# Nanobody variants against thioredoxin from Bacillota

Target, thioredoxin: MREITDKEFYELSKTDSVKLFDFWAPWCGPCKMLAPVLEEVSNELTNIEFYKLNVDENQEAASEYGVMSIPTLLIMKNGEVLAEKSGYLPKEALKEFLSKY

Starting nanobody, numbered sequentially along the chain: QVQLQESGGGLVQAGGSLKLSCTASGLTLSTNRMGWFRQIARKKREFVASIGSRFGVTNYLDSVKGRFIISRDDAKNTLYLQMNSLKPEDTAVYYCAALGPGGYFNTEENYEYWGQGTQVTVSS

Predicted structure:
Amino acid sequence: MREITDKEFYELSKTDSVKLFDFWAPWCGPCKMLAPVLEEVSNELTNIEFYKLNVDENQEAASEYGVMSIPTLLIMKNGEVLAEKSGYLPKEALKEFLSKY
Amino acid sequence: QVQLQESGGGLVQAGGSLKLSCTASGLTLSTNRMGWFRQIARKKREFVASIGSRFGVTNYLDSVKGRFIISRDDAKNTLYLQMNSLKPEDTAVYYCAALGPGGYFNTEENYEYWGQGTQVTVSS
Repeated sequence: MREITDKEFYELSKTDSVKLFDFWAPWCGPCKMLAPVLEEVSNELTNIEFYKLNVDENQEAASEYGVMSIPTLLIMKNGEVLAEKSGYLPKEALKEFLSKY
Repeated sequence: QVQLQESGGGLVQAGGSLKLSCTASGLTLSTNRMGWFRQIARKKREFVASIGSRFGVTNYLDSVKGRFIISRDDAKNTLYLQMNSLKPEDTAVYYCAALGPGGYFNTEENYEYWGQGTQVTVSS
């Protein structure tokens, strides 16, 4: 999964493809548990673009979108938030959550 | 020095509307995520709504979504909360708050600056 900056987040979130943004940090245990799950799913769901954003280094998007905790997954298209999910998910739950996009 | 001052509270009948204002000094709304919290008597203060500093991305407590509208006027350095379809359970002291410069998570602990509160009372 590609790691991006706040600037790249704002550019990518406005495009018309469905995108998943993973808000994470190196100190976050559940984020580290979720990372391999996201990597597997990203290889299986090719209609969704997967990105990750380290909130310790890139704080503007988290603040702007009112992120309350990490990990948080934002699903976006055309500048709009389609869905938000916080916390760890196992692979099948993540695929179910994403099945409607 | 940062000051936040709420106004616009009062007594209103159920189903009615009120608009709260919060005027800021010592900070500009364009630099901080701003929010409204409320304190229902003898309960923990709870998040109501917040608005981002750059694109105005809003978040709402589920029970107020569709009834309350947060907005801001950067020229007047003023935050607003339009409260429609008010219910007796909306009775509370409403606080304006601003996210601190070191906080980025939208949690009460990261809101560093607070107003003194304005009472909203909704009668049946």

All structures and effects described here were computed with a structural model and remain unverified by experiment.

## 1. Val57Leu, Asn106Asp and Tyr111Phe

The starting nanobody served as the first parent. Its Val57 (CDR2) rested against target Glu64 and Tyr65 and made a backbone hydrogen bond to Glu64. In CDR3, Asn106 lay against target Gly66 and paired backbone to backbone with Val67, while Tyr111 had no stable contact. Together, the replacements appeared highly detrimental to predicted binding. The mutant could not be placed reliably, and no single change could be blamed.

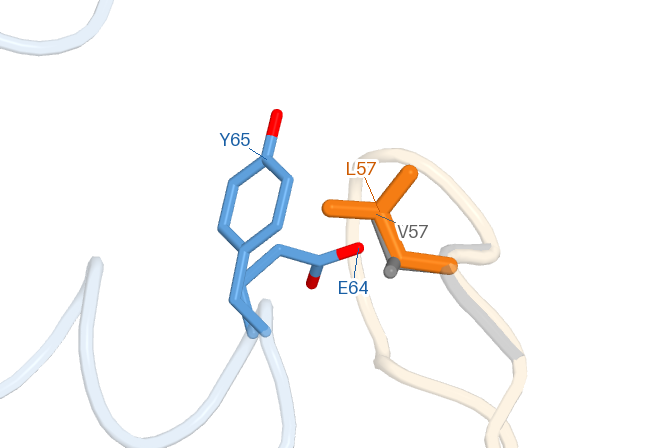
Val57Leu overlaid on the parent's pose, with the old side chain gray, the new one orange and target Glu64 and Tyr65 blue. The close-ups each come from a single predicted structure, whose polar contacts are dashed; a bond that most other predictions lack is treated as absent in the text.

## 2. Asn106Ile

Binder Asn106, which adjoined target Gly66 and Val67, was replaced alone. Predicted binding worsened, and no dependable pose emerged. A branched, nonpolar side chain may fit poorly where the two backbones meet.

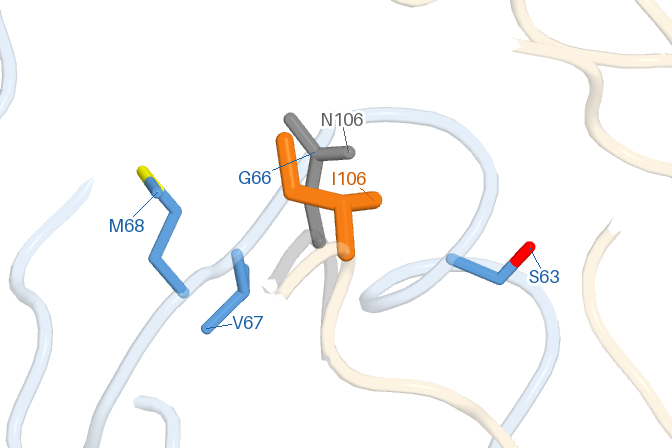
Asn106Ile with target Ser63, Gly66, Val67 and Met68.

## 3. Phe55Leu

Binder Phe55 (CDR2) leaned on target Tyr10 and Glu64, with a backbone hydrogen bond to the latter. When Phe55Leu was modeled, the complex was stabilized, and this mutant became the parent. Leucine made the same contacts, so they did not explain the gain; a smaller hydrophobic group may simply fit more easily.

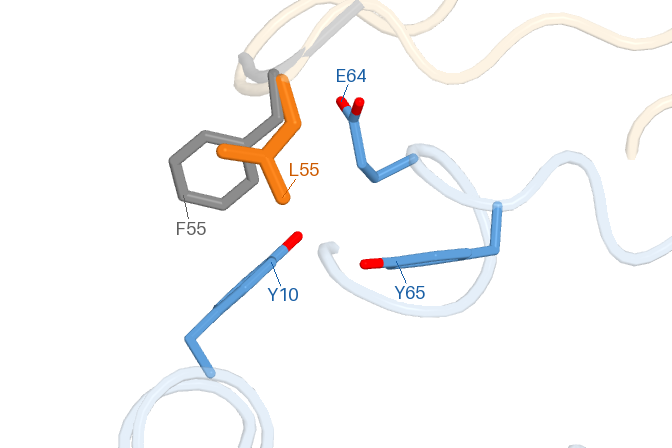
Phe55Leu with target Tyr10, Glu64 and Tyr65.

## 4. Arg54Glu

Binder Arg54 (CDR2) lay against target Tyr10 and bonded to Glu64 through its backbone. By the model's reckoning, Arg54Glu was a much weaker binder than the parent. No reliable pose was found. Reversing the charge near target Glu60 and Glu64 plausibly introduced repulsion.

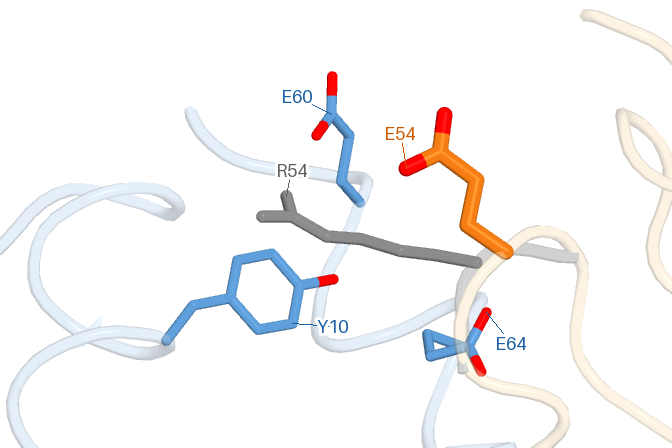
Arg54Glu with target Tyr10, Glu60 and Glu64.

## 5. Asn59Arg

Binder Asn59 (CDR2) only grazed target Tyr65 and Gly66. Asn59Arg appeared beneficial to predicted binding and was carried forward. Arginine settled against Gly66, hydrogen-bonded to the backbone of Tyr65 and Gly66, and formed a salt bridge with target Glu84. Its length and guanidinium group probably let it engage both backbone and carboxylate.

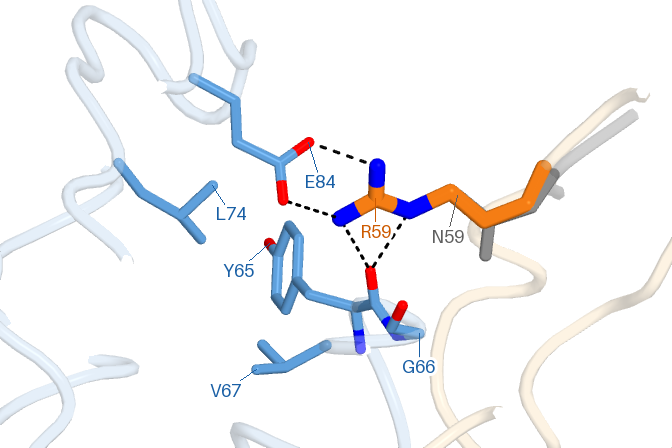
Asn59Arg with target Tyr65, Gly66, Val67, Leu74 and Glu84.

## 6. Asn106His

Histidine replaced binder Asn106, which covered target Gly66 and paired with the Val67 backbone. Binding was predicted to worsen sharply. Histidine preserved both interactions and also pressed against Val67 and Met68, leaving the loss without an evident cause in the contacts.

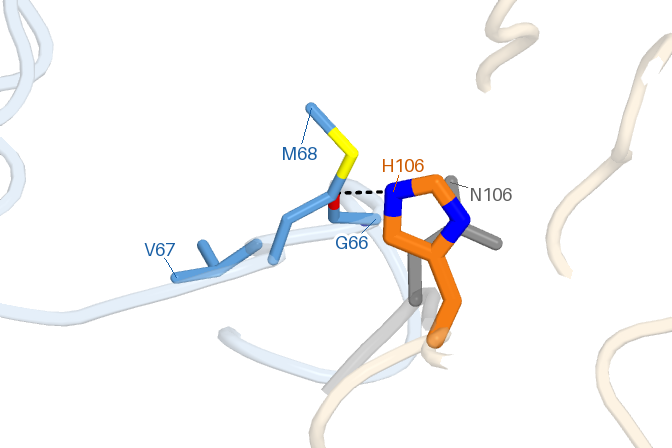
Asn106His with target Gly66, Val67 and Met68.

## 7. Leu55Val

Binder Leu55 touched target Tyr10 and Glu64. When Leu55Val was modeled, the complex was essentially unaffected, and the parent kept leucine. Valine no longer reached Tyr10 but retained both the packing and the backbone hydrogen bond with Glu64, suggesting that the Tyr10 contact was dispensable at this position.

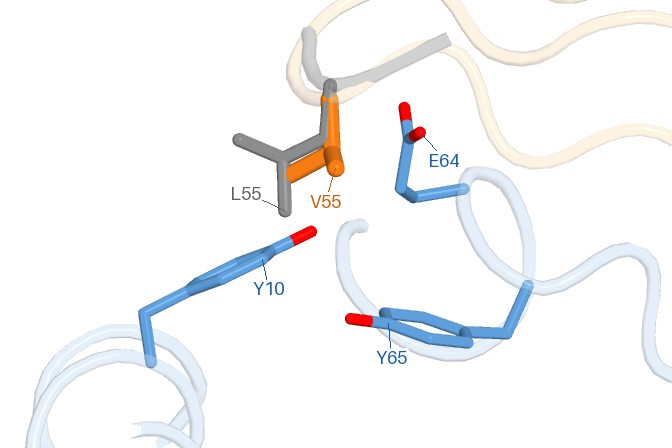
Leu55Val with target Tyr10, Glu64 and Tyr65.

## 8. Arg59Leu

Binder Arg59 linked the target's Tyr65 and Gly66 backbone with Glu84. The model rated Arg59Leu a far weaker binder than the parent and gave it no trustworthy pose. A leucine side chain can form neither hydrogen bonds nor salt bridges, which likely accounted for the loss.

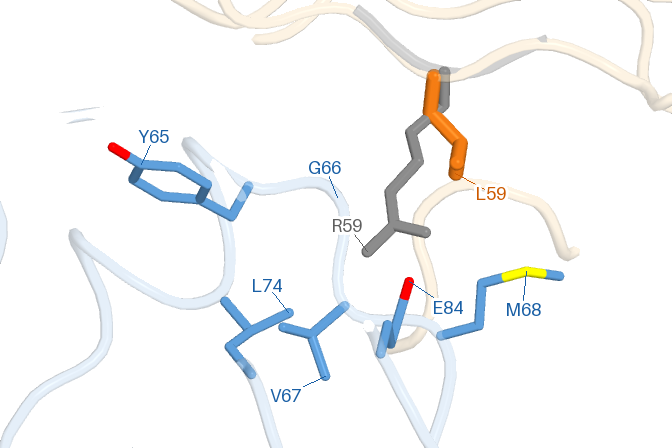
Arg59Leu overlaid on the parent's pose, with target Tyr65, Gly66 and Glu84.

## 9. Arg54Asn, Arg59Lys and Thr107Phe

In the parent, Arg54 contacted target Tyr10 and Glu64, Arg59 contacted Tyr65, Gly66 and Glu84, and Thr107 (CDR3) rested on Met68. The combination appeared strongly detrimental to predicted binding. Asn54 kept the backbone bond to Glu64 but lost Tyr10. Lys59 kept the salt bridge and Gly66 packing but no longer bonded to the target backbone. Phe107 touched Met68, while binder Phe105 lost that contact. Any of these changes could have contributed.

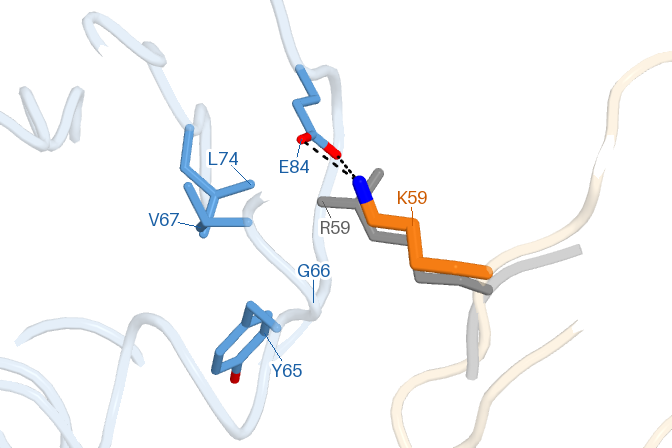
Arg59Lys with target Tyr65, Gly66 and Glu84.

## 10. Asn106Tyr

Tyrosine replaced binder Asn106 beside target Gly66 and Val67. Predicted binding deteriorated greatly. Tyrosine lay against target Ser63, Gly66 and Val67 and bonded to the Ser63 backbone, but the backbone pairing with Val67 disappeared, as did the contact between binder Thr107 and Met68. As isoleucine and histidine also fared poorly, the site seemed to suit a compact polar residue.

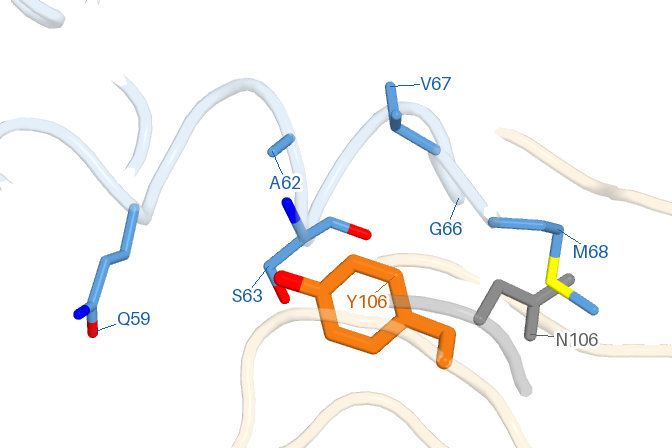
Asn106Tyr with target Ser63, Gly66, Val67 and Met68.

## 11. Ser53Gln, Gly56Tyr and Tyr104Lys

Binder Ser53 and Gly56 (CDR2) each made a backbone hydrogen bond to target Glu64. Tyr104 (CDR3) rested on target Val55 and Gln59 and hydrogen-bonded to Asp56. When the three replacements were modeled, the complex was stabilized, and all passed into the new parent.

Gln53 kept its backbone bond, packed against Glu64, and added hydrogen bonds to target Ser63 and the Glu60 backbone. Tyr56 retained just the backbone bond, and Lys104 had no persistent contact. The added bonds may have outweighed the loss of the Tyr104 contacts, although the three effects were not separated.

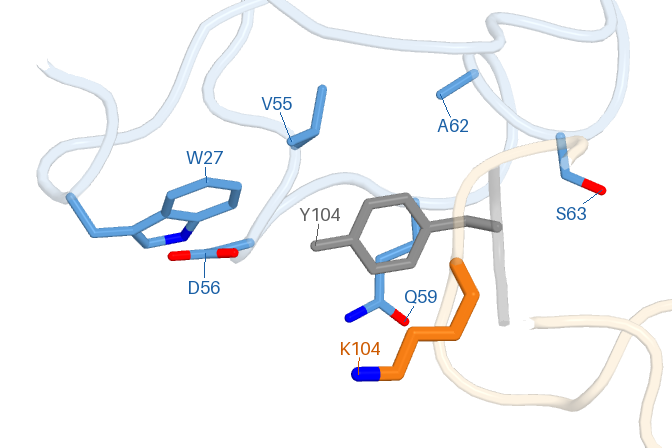
Tyr104Lys with target Trp27, Val55, Asp56 and Gln59.

## 12. Gly52Arg, Leu55Tyr and Gly103Leu

Binder Gly52 (CDR2) and Gly103 (CDR3) brushed target Glu64 and Gln59, respectively, while Leu55 lay against Tyr10 and Glu64. By the model's reckoning, this mutant was a much weaker binder than the parent. Its pose was uncertain. All three replacements added bulk and two removed flexible glycines, so crowding or loop strain may have been responsible.

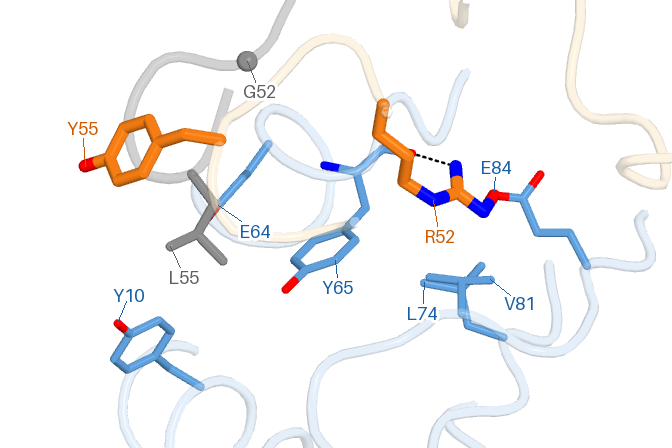
Leu55Tyr and Gly52Arg with target Tyr10, Glu64, Tyr65 and Glu84.

## 13. Arg54Leu

Binder Arg54 contacted target Tyr10 and Glu64. Arg54Leu appeared very detrimental to predicted binding, and no convincing pose resulted. Since a neutral residue fared badly as well as an acidic one, arginine's positive charge or reach probably mattered beside this acidic helix.

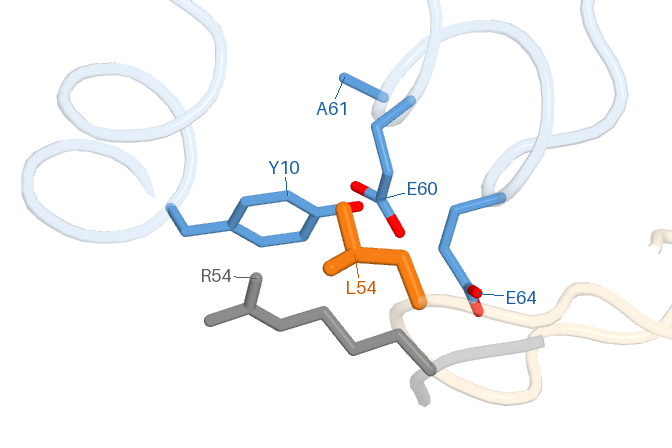
Arg54Leu overlaid on the parent's pose, with target Tyr10, Glu60 and Glu64.

## 14. Leu55Ser

Serine replaced binder Leu55, which sat against target Tyr10 and Glu64. Predicted binding fell steeply, and the model could not settle on a pose. Given that valine was tolerated, serine may have offered too little nonpolar surface to pack against Glu64.

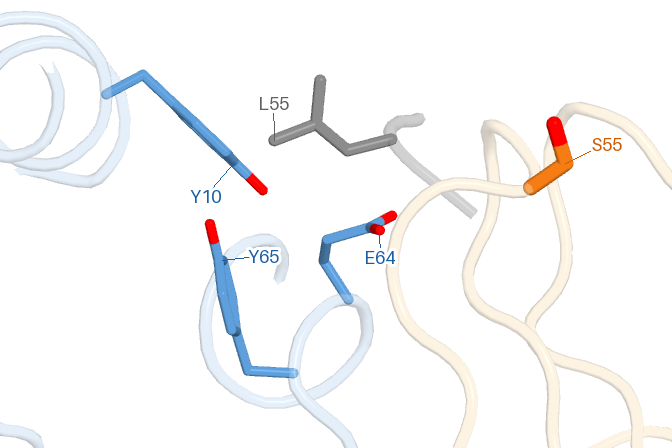
Leu55Ser overlaid on the parent's pose, with target Tyr10, Glu64 and Tyr65.

## 15. Phe105Val

In this parent, Phe105 (CDR3) nestled among target Trp27, Val55, Val67, Met68 and Ile70. When Phe105Val was modeled, the complex was greatly destabilized. Valine reached only Met68, and a new contact between binder Leu99 and target Ser63 did not compensate. The smaller side chain likely left this hydrophobic patch unfilled.

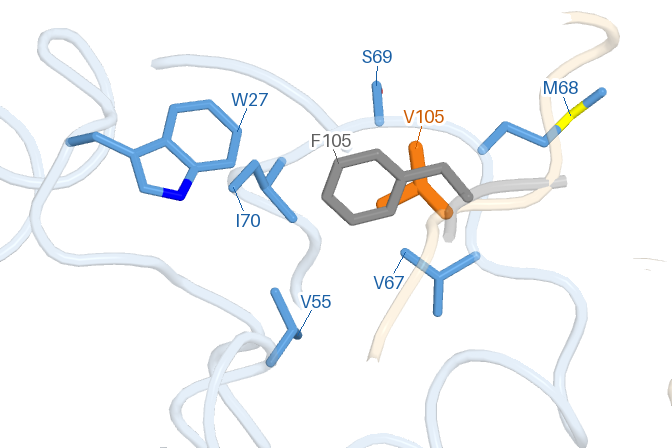
Phe105Val with target Trp27, Val55, Val67, Met68 and Ile70.

## 16. Arg59His

Binder Arg59 here bonded to the target's Tyr65 backbone, lay on Gly66 and paired with Glu84. The model judged Arg59His a far weaker binder than the parent and placed it without confidence. Shorter and mostly uncharged, histidine probably could not span these partners.

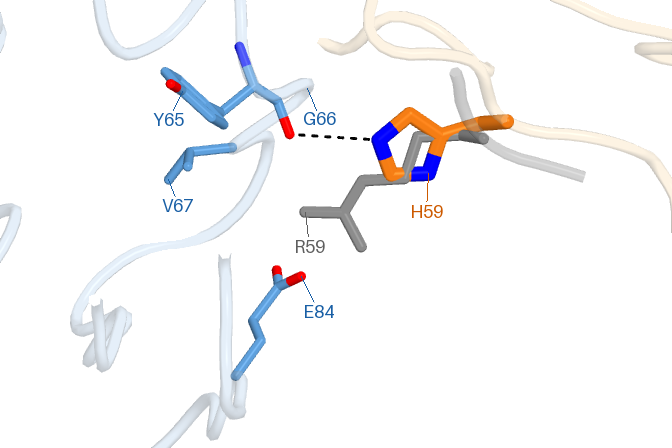
Arg59His with target Tyr65, Gly66, Val67 and Glu84.

## 17. Arg33His

Binder Arg33 (CDR1) hydrogen-bonded to the backbone of target Ser63 and Glu64 and rested against Gly66. Arg33His appeared severely detrimental to predicted binding, with no reliable pose. Histidine presumably lacked the reach and multiple donors needed to engage both backbone carbonyls.

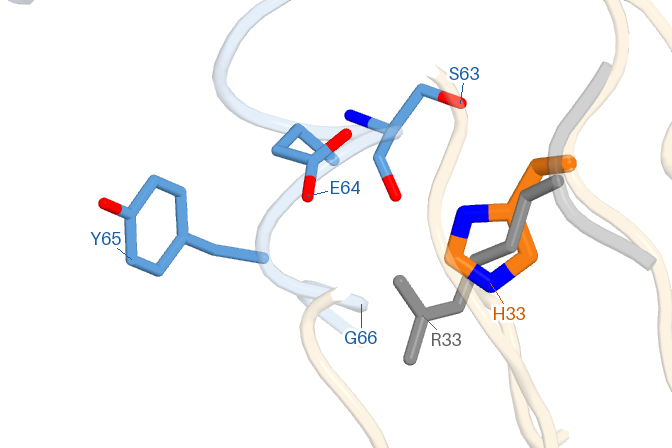
Arg33His overlaid on the parent's pose, with target Ser63, Glu64, Tyr65 and Gly66.

## 18. Gln53Thr

Binder Gln53 hydrogen-bonded to target Glu60, Ser63 and Glu64, and also packed against Glu64. Predicted binding worsened with Gln53Thr. Threonine retained only the backbone bond to Glu64, which suggested that the longer amide side chain made a contribution of its own.

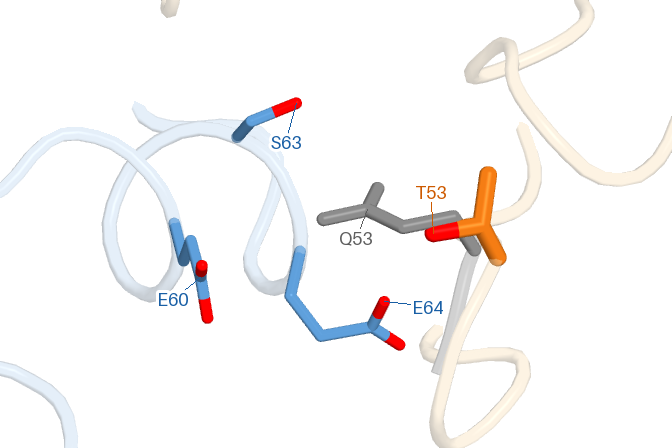
Gln53Thr with target Glu60, Ser63 and Glu64.

## Final design and target preferences

Mutant 11 was the best design, carrying Ser53Gln, Phe55Leu, Gly56Tyr, Asn59Arg and Tyr104Lys. It was predicted to bind far better than the starting nanobody, through a confidently modeled interface.

Final sequence: QVQLQESGGGLVQAGGSLKLSCTASGLTLSTNRMGWFRQIARKKREFVASIGQRLYVTRYLDSVKGRFIISRDDAKNTLYLQMNSLKPEDTAVYYCAALGPGGKFNTEENYEYWGQGTQVTVSS

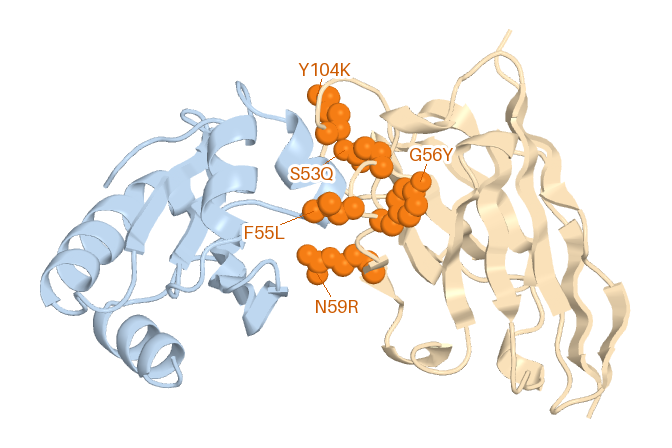
The final complex, with the target pale blue, the binder pale orange and the side chains that differ from the start as orange spheres.

The predictions favored a binder that surrounded target Glu64 with backbone hydrogen bonds from CDR2 residues 53 to 57. Within that binder loop, they preferred glutamine over threonine at 53, arginine at 54, and a modest aliphatic residue, leucine or valine, at 55. Binder Arg33 and Arg59 supplied long, positively charged donors for the target backbone from Ser63 to Tyr65, with Arg59 also reaching Glu84. In CDR3, the predictions favored the large aromatic Phe105 on the hydrophobic patch around target Trp27, Val67 and Ile70, and the compact Asn106 at the backbone pairing with Val67.

The predictions argued against replacing any of these three arginines, putting serine at binder position 55, shrinking Phe105, or introducing a branched or ring-bearing side chain at 106.